# Substitutions in a minibinder against an HTH asnC-type domain-containing protein

The target was an HTH asnC-type domain-containing protein from Pseudomonadota.

Target sequence: MKEKRALDRIDQNILSVLQGAGRITNQELAEKVHLSPSSCLTRVRKLEADGCLGQFIGQINLDRLCRYITCIAMVSLEHHRPQDFRTFETFADSLPEVVQCDTVSGGCDFILRIVCADMERYHEVNEMLLNSGAKVVNVKTHVVMTENKKFTGYPLDQLLG

Starting binder: SEAARNYKIIEDIANDPTIVDDDDEEDEDGGRTTQVILVLMDLDGKITIFTMNMRQWKLALPAITNLLFGGLGKSVIIDVKRIPN

Structure prediction before any mutation:
Amino acid sequence: MKEKRALDRIDQNILSVLQGAGRITNQELAEKVHLSPSSCLTRVRKLEADGCLGQFIGQINLDRLCRYITCIAMVSLEHHRPQDFRTFETFADSLPEVVQCDTVSGGCDFILRIVCADMERYHEVNEMLLNSGAKVVNVKTHVVMTENKKFTGYPLDQLLG
Amino acid sequence: SEAARNYKIIEDIANDPTIVDDDDEEDEDGGRTTQVILVLMDLDGKITIFTMNMRQWKLALPAITNLLFGGLGKSVIIDVKRIPN
């Protein structure tokens, strides 16, 4: 049996609080998880050092700010060698309009989430993907009509349990 | 209506035989033909399908944008395929 370092319940609670309240102070966090401020800070620093806690990202309510479109693009490459996947992945990572890129199994190779001001900009992004140096043979795009549920965090109680 | 106007614009572009691909656009692989299939579903569930070359697609983009922001329908699907020579 493999021996694993597991998070204890206090570390799990720290992560649960932090993913929903990235601006929380260490003092407030310590109070919520029932630790001294110094003990809390030590645990947070260890979670960061271990790579369990990454950067914080604020959720922007873009609907209140501007008009935009969101597109889900399913991309298929002509060749499926590891280098072809790396070439596409690296190129997609360089485009700020591509806010998410996943390698998937099934009927395509990648699924991208792309956010643009309009279809003219989407076309330019699409052209850049088609000319990425990976031999893209198909891009099938579903325009998002309604964003019903935003990402608000992982169900850590269920996953870490 | 504004929606009907933008549909007509797209239809006229997609059916115009004088709008042809720019063969001077070349990739390093010896040229490719790009086909774009646009599938629109209106609020009544009626599906309209347009097949366009890349130049027709580029000309239609403002009308498609207007449809999206004008509250048209239930679905927009865009299928871009590269077809080798």

All structures and binding effects described here were computed rather than measured, and they may not hold in the lab.

## 1. M54T

M54T ranked about level with the starting binder, which remained the working design. M54, on the binder's second helix, only grazed the target's helical residues H123 and E127. The shorter threonine kept no consistent contact, while binder W57 picked up packing against target H123. The methionine seemed to contribute little in this setting.

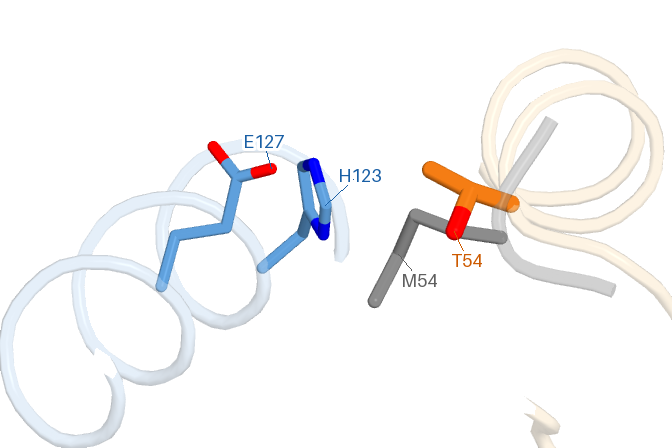
Binder M54T beside target H123 and E127, with the old side chain in gray, the new one in orange and target residues in blue. The close-ups each come from a single predicted structure, whose polar contacts are dashed; the discussion ignores those that don't recur across predictions.

## 2. I64Y/D79Q

Predicted affinity was lower for I64Y/D79Q, and the pair was dropped. Binder I64 had packed from helix 2 against target M119, while D79, on the binder's third strand, had hydrogen-bonded to target N138 and rested against K140. The mutant could not be placed reliably on the target. Tyrosine may have crowded M119, or glutamine may have given up a useful negative charge near the lysine, but the two effects could not be separated.

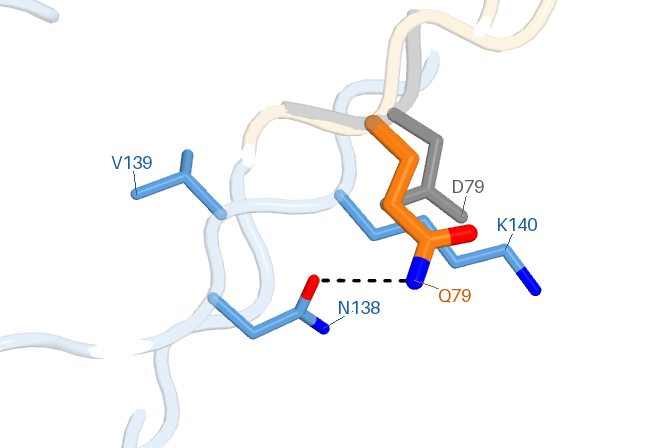
Binder D79Q with target N138, V139 and K140.

## 3. R82L

R82L ranked far worse than the working design. Binder R82, on strand 3, had lain against target L130 and V137, donating a hydrogen bond to the L130 backbone while its own main chain paired with V137. Leucine has no side-chain donor, but with no dependable model of the mutant complex, the drop could not be pinned on that missing bond.

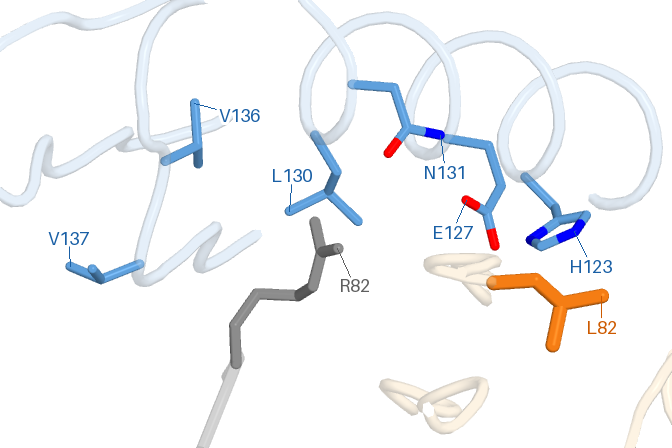
Binder R82L, laid onto the earlier design's pose, among target H123, E127, L130, N131, V136 and V137.

## 4. T65L

With T65L, predicted affinity fell, so threonine stayed. From binder helix 2, T65 had touched target M119 and hydrogen-bonded to both its backbone and neighboring E120. Leucine offered only a nonpolar surface in exchange. How this mutant would sit was uncertain, which left open whether polarity, shape or something else was responsible.

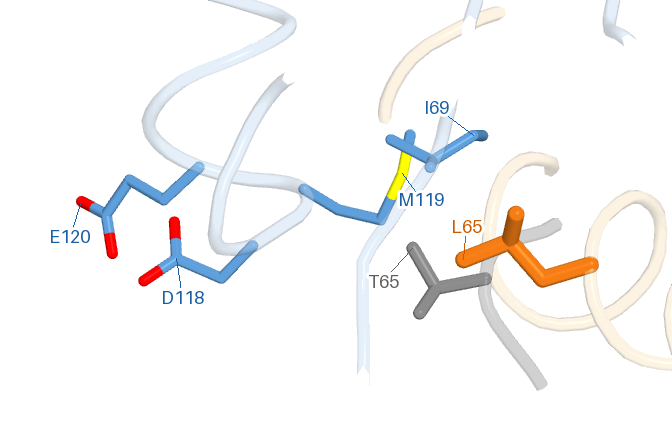
Binder T65L near target I69, D118, M119 and E120.

## 5. I77T/R82I

The double mutant I77T/R82I ranked about the same as the working design and was not carried forward. On binder strand 3, T77 still leaned on target K140 and replaced isoleucine's packing against H142 with a hydrogen bond. Binder I82 lost the bond to the target's L130 backbone, yet kept the packing against L130 and V137 and the main-chain pairing with V137. Arginine's side-chain bond therefore looked dispensable, unless T77 was compensating for it.

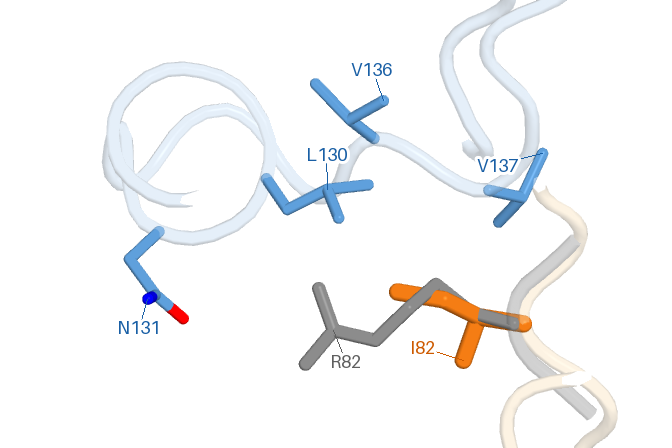
Binder R82I with target L130, N131, V136 and V137.

## 6. R82M

R82M left predicted affinity essentially unchanged, and the working design kept its arginine. Methionine preserved the packing against target L130 and V137 and the main-chain bond to V137. Elsewhere, binder R32 gained a hydrogen bond to the target's V136 backbone, and binder M54 settled against target H123. Packing and backbone pairing apparently mattered more at position 82 than charge did. The contacts did not explain why leucine had fared so much worse.

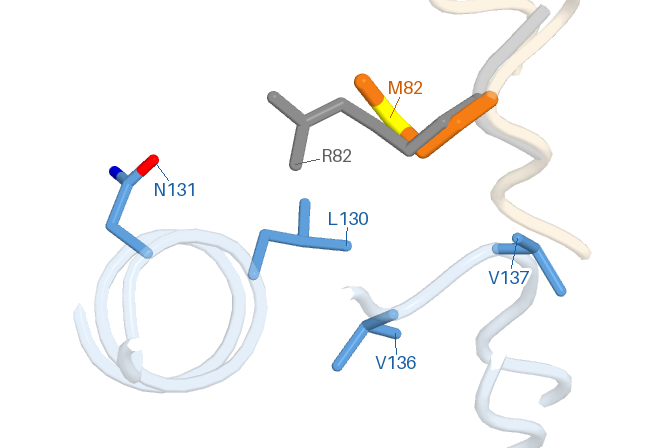
Binder R82M beside target L130, N131, V136 and V137.

## 7. L68E/L72Y

L68E/L72Y ranked worse and was set aside. Binder L68, on helix 2, had nestled against target M119 and V143, whereas L72, in a binder loop, had only brushed target M145. No trustworthy placement emerged for the mutant. Putting a carboxylate against nonpolar side chains is costly, which made L68E the likelier cause, although neither substitution was tested alone.

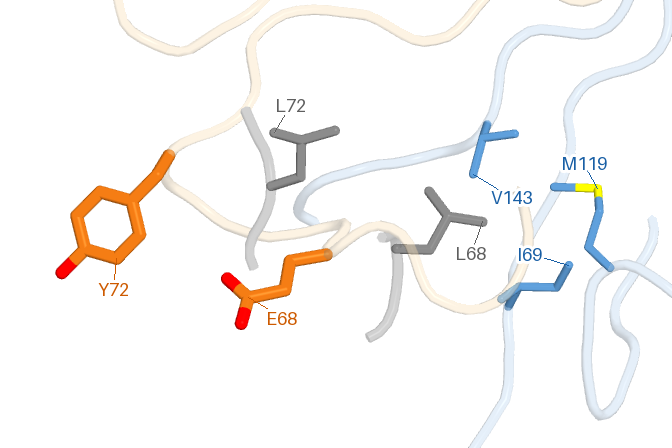
Binder L68E/L72Y with target I69, M119 and V143.

## 8. I77G

The I77G substitution lowered predicted affinity and was not kept. Binder I77 had rested on target K140 and H142, between binder V76 and I78, whose backbones paired with the target's strand. The mutant's binding mode was unresolved. Glycine has no side chain to pack and is a poor strand former, so it plausibly loosened the pairing on either side as well.

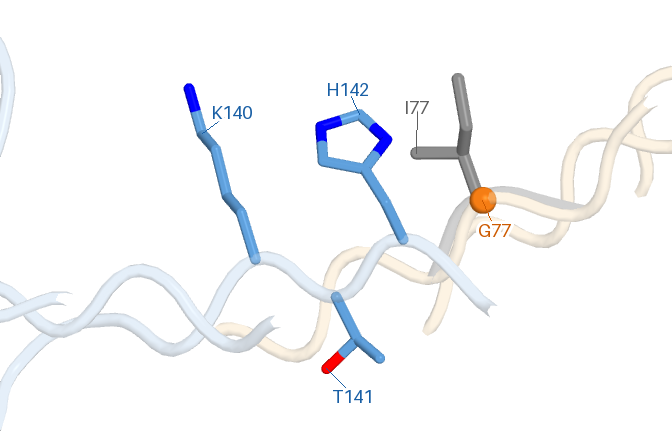
Binder I77G opposite target K140, T141 and H142.

## 9. D29P/W57I

Predicted affinity was far lower for D29P/W57I, and the working design stood. D29, in a binder loop, had formed a salt bridge with target K135, and W57, on helix 2, had packed against target M119. Proline removed the charge and restricted the loop's backbone, while isoleucine replaced a broad aromatic ring with a smaller, branched group. Either could have been costly, and the modelled complex was too uncertain to say more.

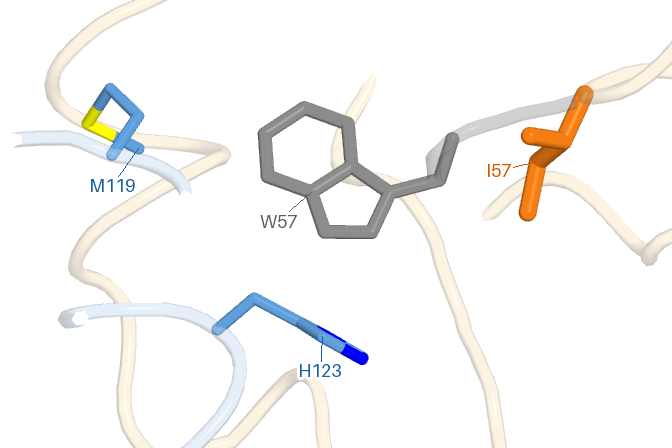
Binder W57I, laid onto the earlier design's pose, with target M119 and H123.

## 10. V76Q

V76Q ranked below the working design. Valine, on binder strand 3, had met target V143 through both main-chain hydrogen bonding and packing. Glutamine could in principle make the same backbone bond, so its polarity and weaker strand preference were the more plausible problems, though no reliable structure was available to check this.

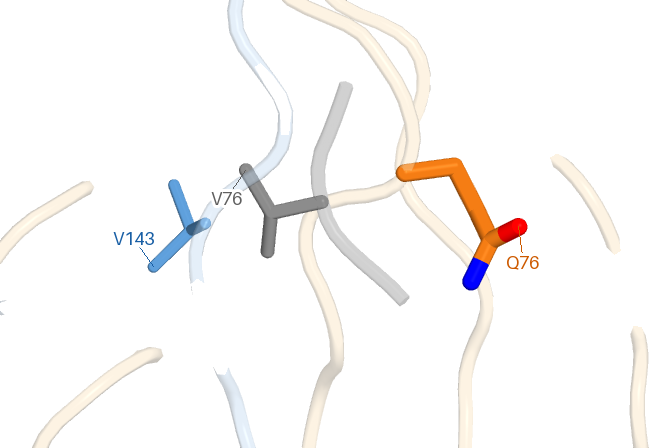
Binder V76Q next to target V143.

## 11. T65W

T65W ranked better and became the working design. Tryptophan gave up threonine's hydrogen bonds to target E120 and the M119 backbone, packing instead against D118 and M119. Further along helix 2, binder M54 now lay against target H123 and E127 and made a backbone hydrogen bond to H123. Meanwhile, binder W57 and I78 lost contact with target M119, and binder F69 with target Y68.

The gain may have come from the broad indole surface or from this wider resettling. Either way, the loss of threonine's hydrogen bonds could not by itself account for the earlier T65L result.

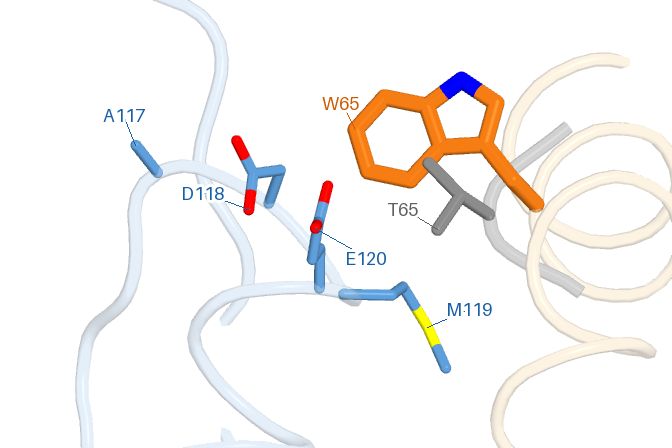
Binder T65W with target A117, D118, M119 and E120.

## 12. G73V

Adding G73V raised predicted affinity, so the working design now carried T65W/G73V. This binder loop position only skimmed target M145, whether it held glycine or valine, and the contacts offered no explanation. Valine may have limited the flexibility of the loop leading into strand 3.

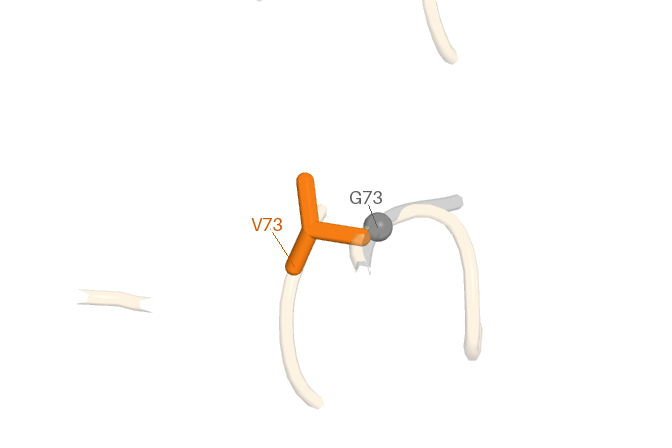
Binder G73V, with no target residue close enough to be drawn.

## 13. S75Y

S75Y made no appreciable difference to the ranking, and serine was retained. On binder strand 3, both side chains made only glancing contact with target M145. Binder W65 also lost a contact with target I69 that it had in the working design. The added ring apparently found no useful surface to cover.

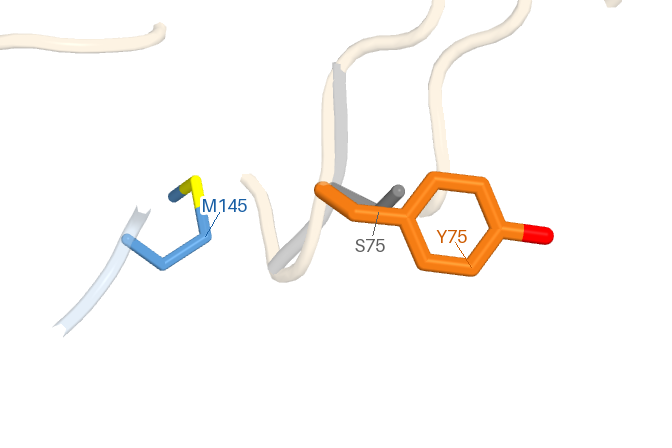
Binder S75Y near target M145.

## 14. R32Y

Predicted affinity held roughly steady with R32Y, which was not adopted. In the working design, R32 on the binder's first strand formed a salt bridge with target E78, whereas tyrosine made no lasting contact with the target. The ion pair seemed to be worth little, as is common when water competes for the charges.

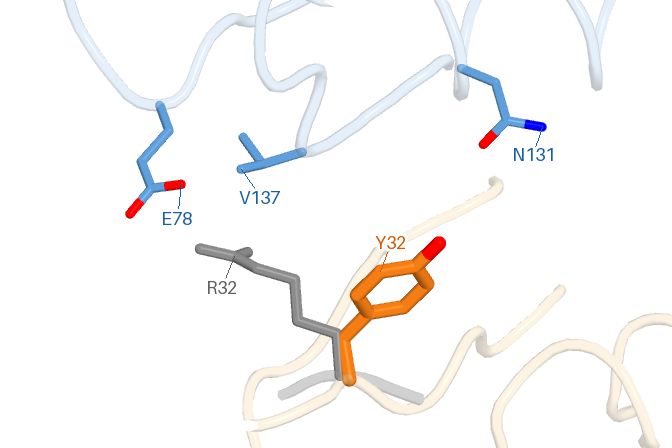
Binder R32Y with target E78, N131 and V137.

## 15. L61T/W65T

L61T/W65T ranked far better and became the working design. On binder helix 2, L61 had packed against target M119 and H123, and the smaller T61 met M119 and E120 instead. Binder W65 had covered target I69, D118 and M119; the restored threonine touched D118 and regained its hydrogen bond to the M119 backbone. Binder M54 reached target L130 and binder I78 returned to M119, while binder I77 lost target K140.

Smaller side chains a helical turn apart may have let helix and strand fit around M119 together. Because they arrived as a pair, neither substitution could take the credit alone.

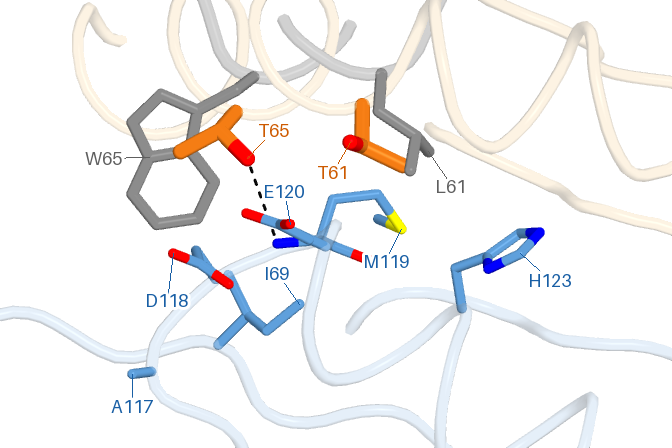
Binder L61T/W65T among target I69, A117, D118, M119, E120 and H123.

## The final design and what the target wants

The best design overall differed from the start by L61T/G73V, with position 65 back at threonine. It ranked far better than the starting binder, and its interface was predicted with confidence.

Final binder: SEAARNYKIIEDIANDPTIVDDDDEEDEDGGRTTQVILVLMDLDGKITIFTMNMRQWKLATPAITNLLFGGLVKSVIIDVKRIPN

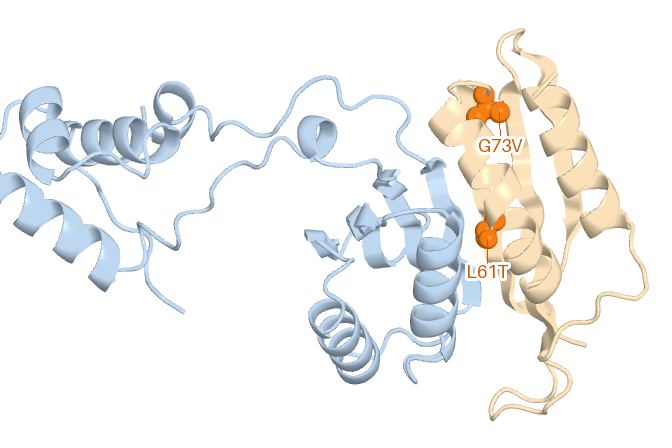
The whole final complex, with the target in pale blue, the binder in pale orange and the side chains that differ from the start as orange spheres.

The predictions favored a binder that paired a strand with the target's own, with the backbones of binder V76, I78, V80 and R82 bonded to target V143, T141, V139 and V137, respectively. Beta-branched side chains suited binder positions 76 and 77, while glutamine at 76 and glycine at 77 were choices to avoid. Position 82 could cover target L130 and V137 with arginine, methionine or, alongside I77T, isoleucine, but leucine was strongly disfavored.

The other center of the modelled interface was target M119, surrounded by binder W57, T61, I64, T65 and I78. Binder M54, W57 and K58 extended the contact to target H123, while binder L68 covered target V143 and M145, and binder F69 lay against target R67, Y68 and I69. The favored combination was threonine at both 61 and 65, with valine in the loop at 73. Tryptophan at 65 had helped while 61 was leucine, whereas leucine at 65 had hurt. Keeping a large aromatic at 57, aliphatic side chains at 64 and 68, and aspartates at 29 and 79 looked prudent, although that evidence came only from double mutants. The predictions were largely indifferent to the substitutions tried at 32, 54 and 75.